# Side-chain replacements in a nanobody against a phage tail assembly chaperone

The starting design was a 113-residue nanobody that set all three of its binding loops (CDRs) against a phage tail assembly chaperone protein (E, or 41 or 14) from Aureimonas phyllosphaerae. All structures and binding outcomes here were computed, not measured in an assay.

Target: MRIDFTRTLQSINGVPLALEVNEDGTVKTPATLGSVATTAVMAPRVVNGETQAASGPEALRALSLSLRIYEATEPLEITAEDVVYLKERIAEHWTLPIVVGRAWQMLEGA

Starting nanobody: EVQLVESGGGVVQPGGSLRLSCVASRINFGLHGMAWYRQTPGNQRDWLATIQANGGALYADSVKGRFTVSRDNAKNTVYLQMNSLRPEDTALYYCRDGMLGYWGQGTLVTVSS

Co-folded model of the target and the binder:
């Protein structure tokens, strides 16, 4: 499945979701699928309010996938297994429905 | 421009407590992991604690059990509760935005007997 990780996440009204805004309130730095995904997989997991150490194999998987996403300038071919992994990690890390929902749409091909 | 403003530093006796605050502007705060660092003269900034967007907290071994990081997203604020302070905790304390990498200007903590 080919996924464009450079796509910006949109708010409900279609304006790019900001990470950072200018003084006039306009978007300075938009959230992208790549930034949201790589932040999630590189973060330690939290289970029942407790941060968990990553296993060596999971750390290697997360790093390898993040480097491919970070370096991609065109749609990236990823496996169905990696799509499921990204969706799981994104939902665990982010608490806002707009972030999780938009990222899941993009990972499902929408 | 993004500003991270630390406060709550001061002079305290060994065994004492302080609560540091860091207020962020111009970021969508709920999307950002935040971290605390400290620095002594002539040294690199040492990582102390991170609080993720989901509230998950991580600590350096040197402060685990004594320091607690927390956040209040409604106030765009991250906190560092520092208990059982020691003279070696004397440093300039910085807050950092983990998403975009911005630094605050720091707040001075002095632990003096």
């Amino acid at each position: 499945m080919r996924i464009d990780f450079t796509r910006t996440l949109q708010s409900i009204n279609g304006v790019p979701l900001a990470l950072e805004v200018n003084e006039d309130g306009t978007v300075k730095t938009p959230a992208t699928l790549g930034s949201v995904a790589t932040t999630a997989v590189m973060a330690p997991r939290v289970v029942n309010g407790e941060t968990q150490a990553a296993s060596g194999p999971e750390a290697l998987r997360a790093l390898s996938l993040s480097l491919r996403i970070y370096e991609a300038t065109e749609p990236l071919e990823i496996t169905a297994e990696d799509v499921v992994y990204l969706k799981e990690r994104i939902a665990e890390h982010w608490t806002l429905p707009i972030v999780v929902g938009r990222a899941w749409q993009m990972l499902e091909g929408a | 421009e993004v500003q991270l403003v630390e406060s709550g530093g001061g002079v305290v006796q060994p065994g004492g407590s302080l609560r540091l605050s860091c207020v962020a502007s111009r970021i969508n705060f709920g999307l950002h992991g935040m971290a605390w660092y400290r620095q002594t003269p002539g040294n690199q900034r040492d990582w102390l604690a991170t609080i993720q967007a989901n509230g998950g907290a991580l600590y350096a071994d040197s402060v685990k059990g004594r320091f607690t990081v927390s956040r209040d997203n409604a106030k765009n604020t991250v906190y560092l509760q520092m208990n059982s302070l020691r003279p070696e905790d004397t440093a300039l304390y910085y807050c950092r935005d983990g998403m975009l990498g911005y630094w605050g200007q720091g707040t001075l903590v002095t632990v003096s007997s």

Numbering runs sequentially along each chain rather than following an antibody scheme. The nanobody's Asn28, Leu31 and His32 in CDR1 and Met99 in CDR3 gathered around target Leu19, while its Val2, Leu100 and Tyr102 lay against target Glu20. CDR2 reached target Pro44 and Thr51 and the stretch from Glu92 to Trp94.

## Mutant 1

Under Asn54→Thr, Gly56→Ala and Leu100→Ile, the interface was predicted to become far weaker than the starting design's. In CDR2, Asn54 had hydrogen-bonded to the backbone of target Glu92 and Gly56 had grazed target Val46 and Thr51; in CDR3, Leu100 had rested on target Glu20. The mutant could not be placed reliably, so its contacts were unknown.

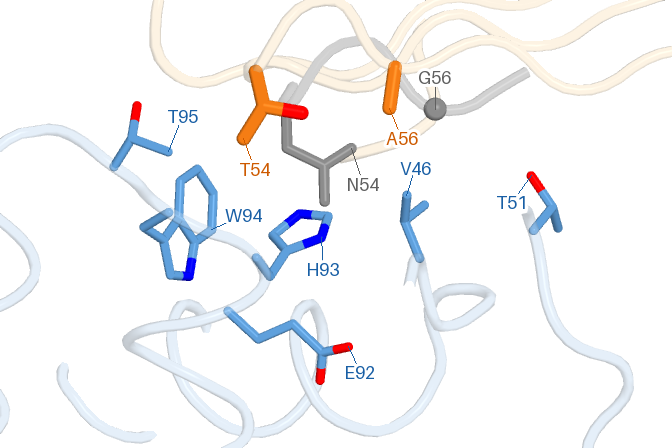
Asn54→Thr and Gly56→Ala near target Val46, Thr51 and Glu92, with old side chains gray, new ones orange and target residues blue. In every panel, a dashed line is a polar contact in that particular model; some don't hold up in repeat predictions, and the text doesn't count them.

## Mutant 2

Arg26→Leu with Asn54→Gly came out far behind the starting design in the prediction. Arg26 in CDR1 had touched target Glu23 and bonded backbone to backbone with target Val21. Leucine gives up the positive charge, and glycine has no amide side chain to offer target Glu92, but no dependable complex emerged to show whether either mattered.

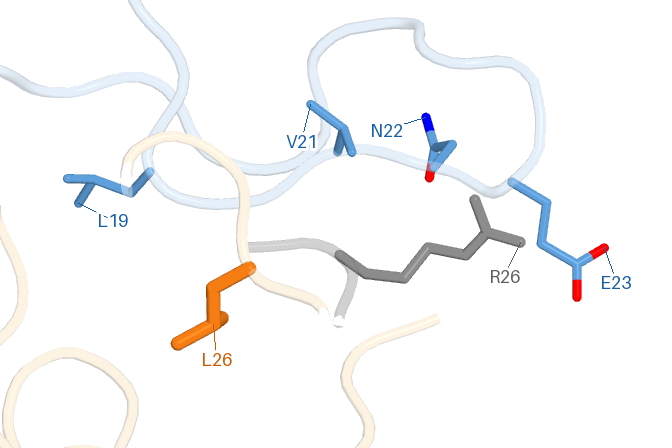
Arg26→Leu beside target Val21 and Glu23, overlaid on the earlier design's pose.

## Mutant 3

As a result of Leu31→Asn, Gly56→Pro and Tyr102→Ile, much predicted affinity was lost. Leu31 had nestled among target Leu17, Leu19 and Trp94, and Tyr102 had hydrogen-bonded to target Glu20. The new arrangement was uncertain, but a polar amide probably suited that greasy patch poorly. Isoleucine also lacks tyrosine's hydroxyl, and proline restricts the backbone.

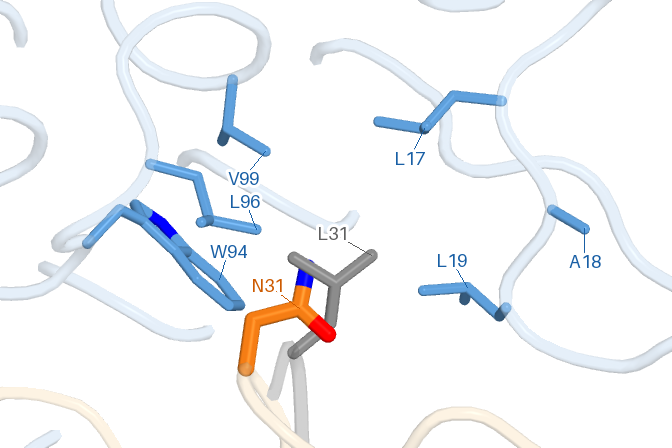
Leu31→Asn among target Leu17, Leu19 and Trp94, overlaid on the earlier pose.

## Mutant 4

With Asn28→Tyr, Leu31→Tyr and Tyr102→Val, the complex was expected to form far less readily. The side chain of Asn28 had hydrogen-bonded to the backbone of target Ala18. No clear binding position emerged; the new rings may have crowded CDR1 around target Leu19, while valine could not supply the bond to target Glu20.

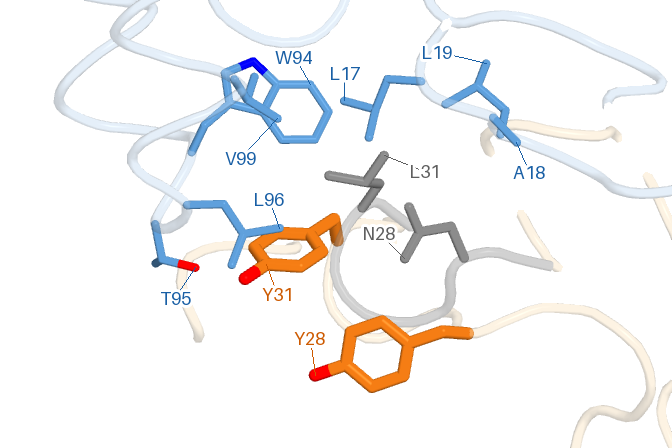
Leu31→Tyr and Asn28→Tyr near target Ala18, Leu19 and Trp94, overlaid on the earlier pose.

## Mutant 5

The Arg26→Leu and Gln52→Leu replacements badly hurt predicted binding. Gln52 in CDR2 had hydrogen-bonded to the backbone of target Pro44 and leaned on target His93. Leucine's side chain cannot make that bond, a plausible cost, although the uncertain placement and the accompanying CDR1 change left the cause open.

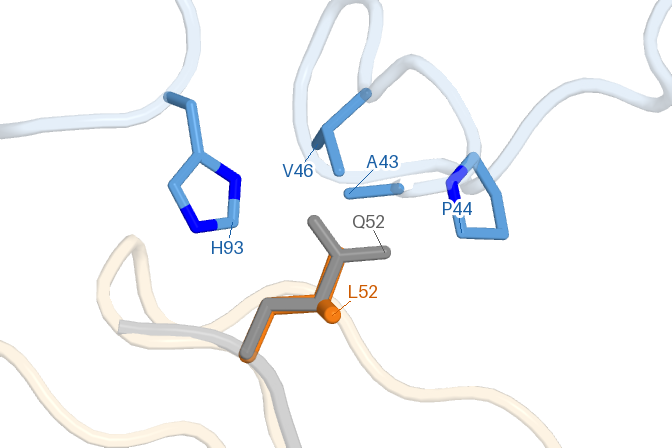
Gln52→Leu near target Pro44 and His93, overlaid on the earlier pose.

## Mutant 6

Under Leu31→Gly, Asn54→Gly and Leu100→Gly, the modelled interface became far weaker and could not be located with confidence. Each CDR lost a side chain that had met the target, at Leu19, Glu92 and Glu20 respectively. Less hydrophobic surface and floppier loops could both have contributed.

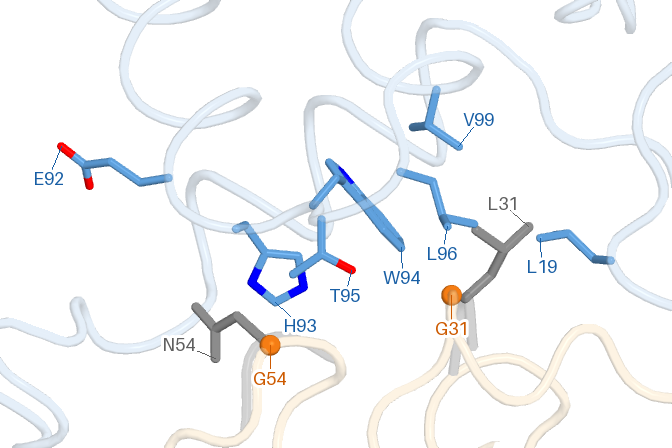
Leu31→Gly and Asn54→Gly near target Leu19, Glu92 and Trp94, overlaid on the earlier pose.

## Mutant 7

Arg26→Gly, Leu31→Ala and Leu100→Ile together were predicted to fall far behind the starting design. Alanine is nonpolar, but was probably too short to fill the space Leu31 had occupied beside target Leu17 and Leu19. Without a trustworthy structure, the other replacements remained suspects too.

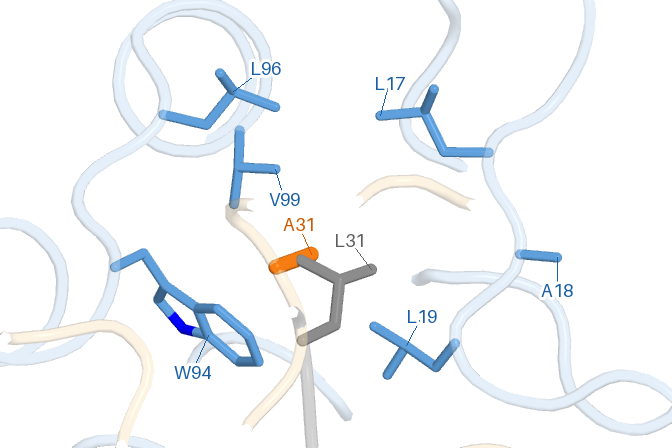
Leu31→Ala with target Leu17, Leu19 and Trp94.

## Mutant 8

With Arg26→Leu and Gly56→Ser, computed affinity dropped sharply. Arg26 had lain against target Glu23, whereas Gly56 had only brushed target Val46 and Thr51. The mutant found no convincing position, and the old contacts did not explain so large a loss.

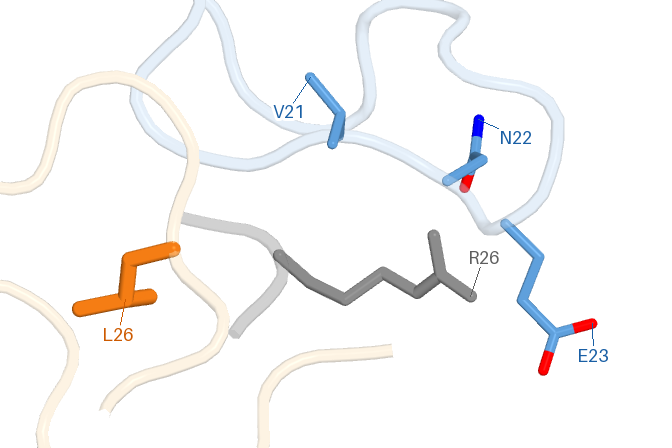
Arg26→Leu with target Val21, Asn22 and Glu23, overlaid on the earlier pose.

## Mutant 9

After Asn28→Phe, Ala53→Ile and Tyr102→His, the complex was predicted to form far less readily, with no reliable geometry. Phenylalanine could not reproduce the side-chain bond to target Ala18, and histidine may have been too short to reach target Glu20. Isoleucine added bulk where Ala53 had met target Trp94. The starting design remained the best design so far.

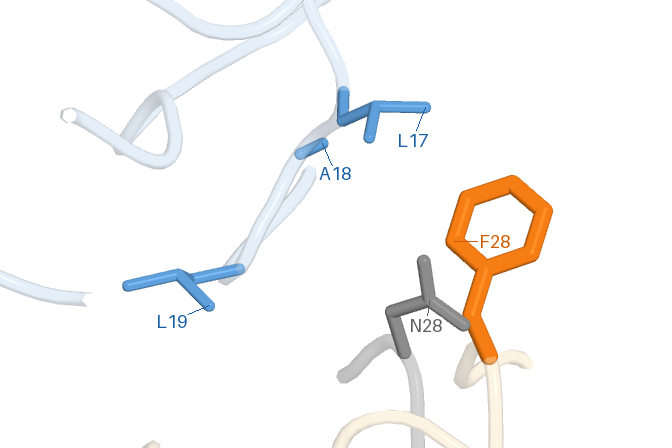
Asn28→Phe beside target Leu17, Ala18 and Leu19.

## Mutant 10

The Ala53→Val, Asn54→Gly and Met99→Leu replacements helped predicted binding. Val53 kept the contact with target Trp94, perhaps covering its ring better. Gly54 gave up the bond to target Glu92 and only skimmed target His93 and Thr95. Leu99 held target Leu19 and Thr39 but not Trp94, and the nanobody's Gln52 slipped off target His93.

These contacts did not explain the gain, and no single replacement could be credited. All three were carried forward.

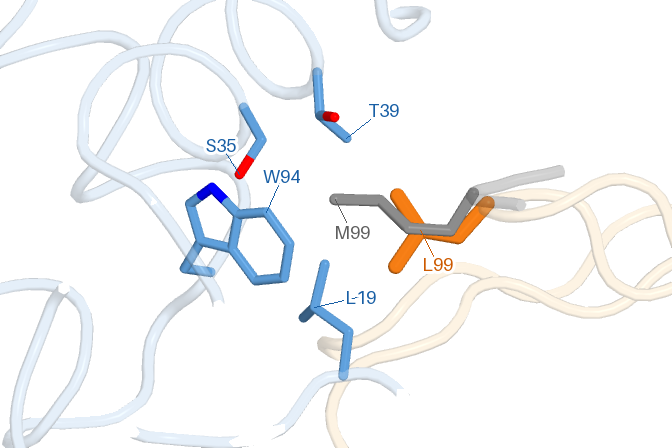
Met99→Leu among target Leu19, Thr39 and Trp94.

## Mutant 11

Under Gly56→Ala and Ala57→Thr, the predicted interface became stronger than mutant 10's. Ala56 settled against target Val46, which glycine had hardly reached, and position 57 went from no steady contact to a light touch on target Val46 and Gly49. A methyl group meeting a hydrophobic valine was a plausible benefit, though Gly56→Ala had also been part of the losing mutant 1, so context probably mattered. Both replacements were kept.

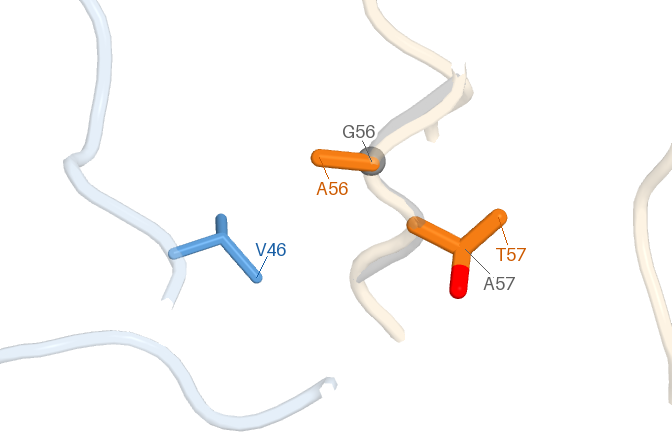
Gly56→Ala and Ala57→Thr beside target Val46.

## Mutant 12

Asn28→Ala with Tyr102→Phe was computed to come out far behind mutant 11, the best design so far. The pair removed the amide that bonded to target Ala18 and the hydroxyl that bonded to target Glu20. The mutant had no assured placement, but since neither replacement added bulk, at least one of those polar groups was probably important.

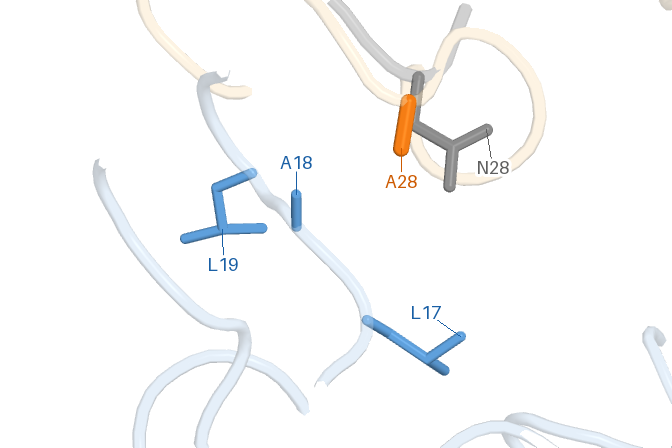
Asn28→Ala beside target Leu17, Ala18 and Leu19.

## Mutant 13

As a result of Thr57→Ile, Leu58→Phe and Leu100→Ile, predicted affinity fell steeply, leaving no credible complex. Leu58 had by now fitted against target Pro44, Val46 and Thr51, where a rigid ring may have been awkward; Thr57 had made only glancing contact. Isoleucine at 100, facing target Glu20, had also appeared in mutants 1 and 7, but never alone.

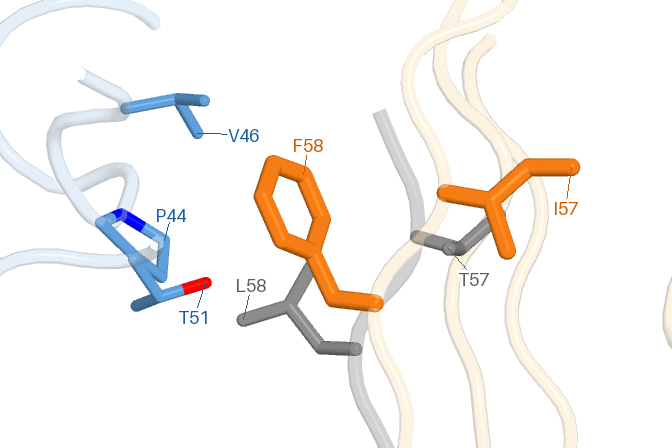
Leu58→Phe and Thr57→Ile near target Pro44, Val46 and Thr51.

## Mutant 14

With His32→Phe and Leu99→Asn, the complex was expected to form far less readily. His32 had hydrogen-bonded to the backbone of target Leu19, and in mutant 11 Leu99 touched target Trp94 as well as Leu19 and Thr39. The new contacts were unresolved, but losing that bond and putting an amide into a largely nonpolar cluster were both likely costs.

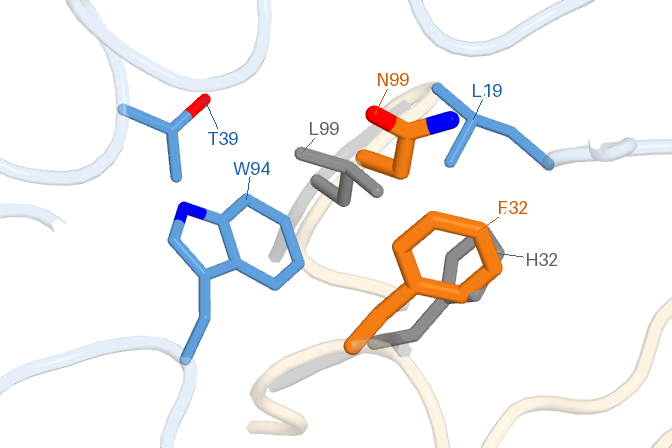
Leu99→Asn and His32→Phe with target Leu19, Thr39 and Trp94, overlaid on the earlier pose.

## Mutant 15

The Arg26→Leu and Gly30→Glu replacements improved predicted binding over mutant 11. There, Arg26 had formed a salt bridge with target Glu23. Leu26 lost it, but kept the backbone bond to target Val21 and lay against both Val21 and Glu23. Glu30 rested on target Leu96, presumably through its methylene groups, where glycine had scarcely touched.

Broader packing may have outweighed the lost charge pair. Because Arg26→Leu had also featured in mutants 2, 5 and 8, it could not be credited alone. Both replacements were carried forward.

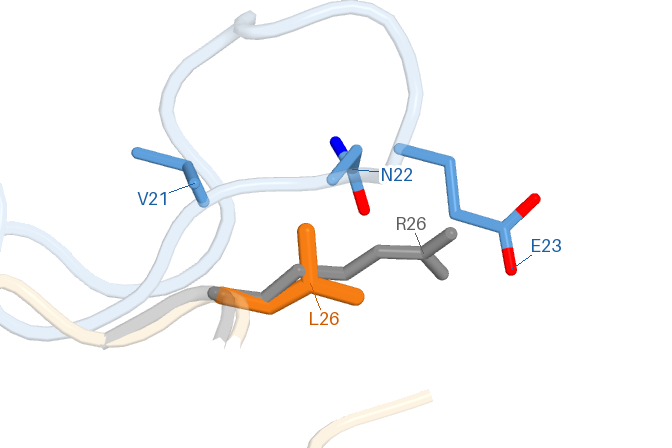
Arg26→Leu beside target Val21, Asn22 and Glu23.

## Mutant 16

Under Leu26→Lys, Asn28→Glu and Leu100→Tyr, the modelled interface became far weaker than mutant 15's, and its geometry was uncertain. Unlike asparagine, a charged glutamate side chain cannot donate a hydrogen bond, which may have broken the link to target Ala18. Lysine returned a charge beside target Val21 and Glu23, and tyrosine added bulk at target Glu20.

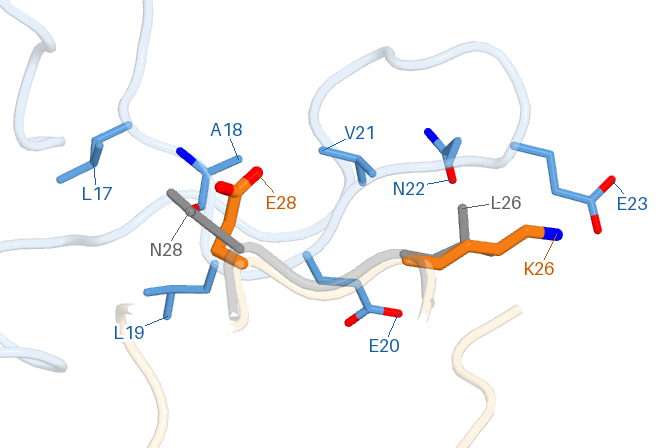
Leu26→Lys and Asn28→Glu along target Leu17 to Glu23, overlaid on the earlier pose.

## Mutant 17

Val53→Ile with Leu99→Val came out far behind the best design so far in the prediction. Ile53 touched target Trp94 and Leu96 just as valine had. Val99 kept target Leu19 but lost Thr39 and Trp94, while the nanobody's Leu100 gained contact with target Leu19. The shorter reach at position 99 seemed the likelier cause, though crowding at 53 was not excluded.

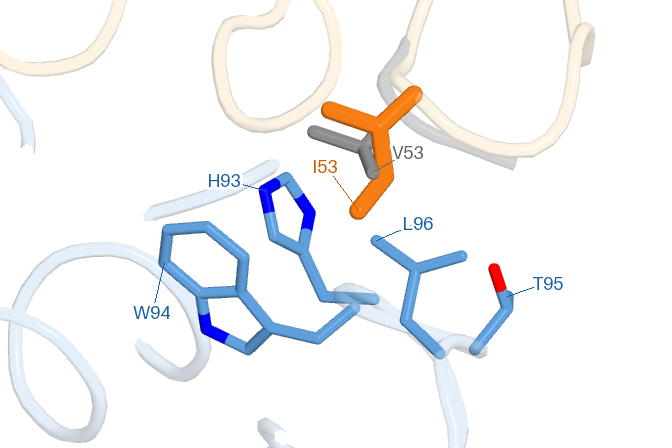
Val53→Ile beside target Trp94 and Leu96.

## Mutant 18

As a result of Leu26→Arg, Gln52→Asn and Leu58→Ile, a great deal of predicted affinity was lost. Arg26 regained the salt bridge with target Glu23 and kept the backbone bond to target Val21, but no longer packed against that valine. Asn52, a methylene shorter than glutamine, lost the bond to target Pro44 and made no lasting contact. Ile58 retained target Val46 but not Pro44 or Thr51. The restored charge pair apparently could not offset these losses.

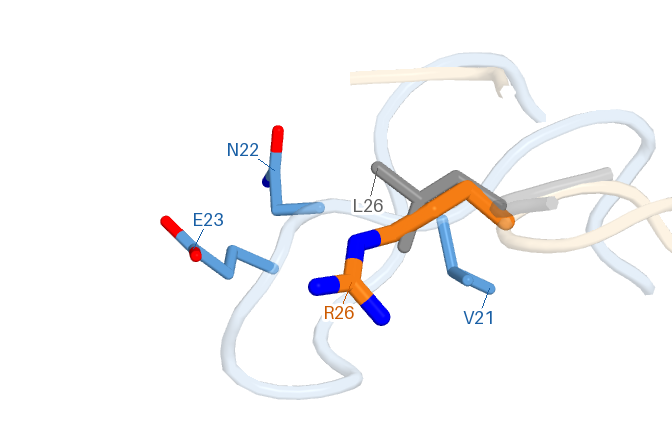
Leu26→Arg beside target Val21, Asn22 and Glu23.

## The final design and what the target wants

Mutant 15 was the overall best, with a confidently modelled interface and far better predicted binding than the start. It carried Arg26→Leu, Gly30→Glu, Ala53→Val, Asn54→Gly, Gly56→Ala, Ala57→Thr and Met99→Leu.

Final nanobody: EVQLVESGGGVVQPGGSLRLSCVASLINFELHGMAWYRQTPGNQRDWLATIQVGGATLYADSVKGRFTVSRDNAKNTVYLQMNSLRPEDTALYYCRDGLLGYWGQGTLVTVSS

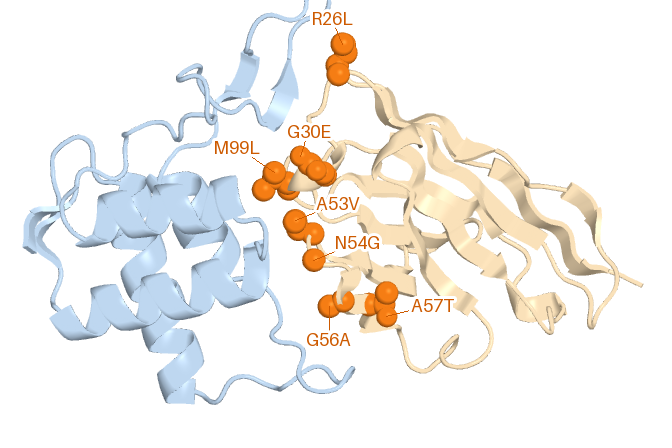
The whole final complex, with the target pale blue, the nanobody pale orange and side chains that differ from the start as orange spheres.

Because replacements always came in groups, the preferences at single positions are inferences. The predictions favored hydrophobic cover around target Leu19 and Trp94, supplied by the nanobody's Leu31, Val53 and Leu99, with position 99 long enough to reach target Thr39. Around this they favored polar side chains of the right length: Asn28 and His32 for the backbone of target Ala18 and Leu19, Gln52 for the backbone of target Pro44, and Tyr102, alongside Leu100, for target Glu20.

The predicted gains came with modest added packing, such as Ala56 joining Leu58 on target Val46, Glu30 on target Leu96 and Leu26 on target Val21. The salt bridge to target Glu23 and the hydrogen bond to target Glu92 were dispensable in suitable combinations. The predictions disfavored combinations that shrank the nanobody's Leu31 or Leu99 or made them polar, introduced aromatic rings at 28, 31, 58 or 100, or replaced the hydrogen-bonding side chains at 28, 32, 52 and 102, even with close chemical relatives.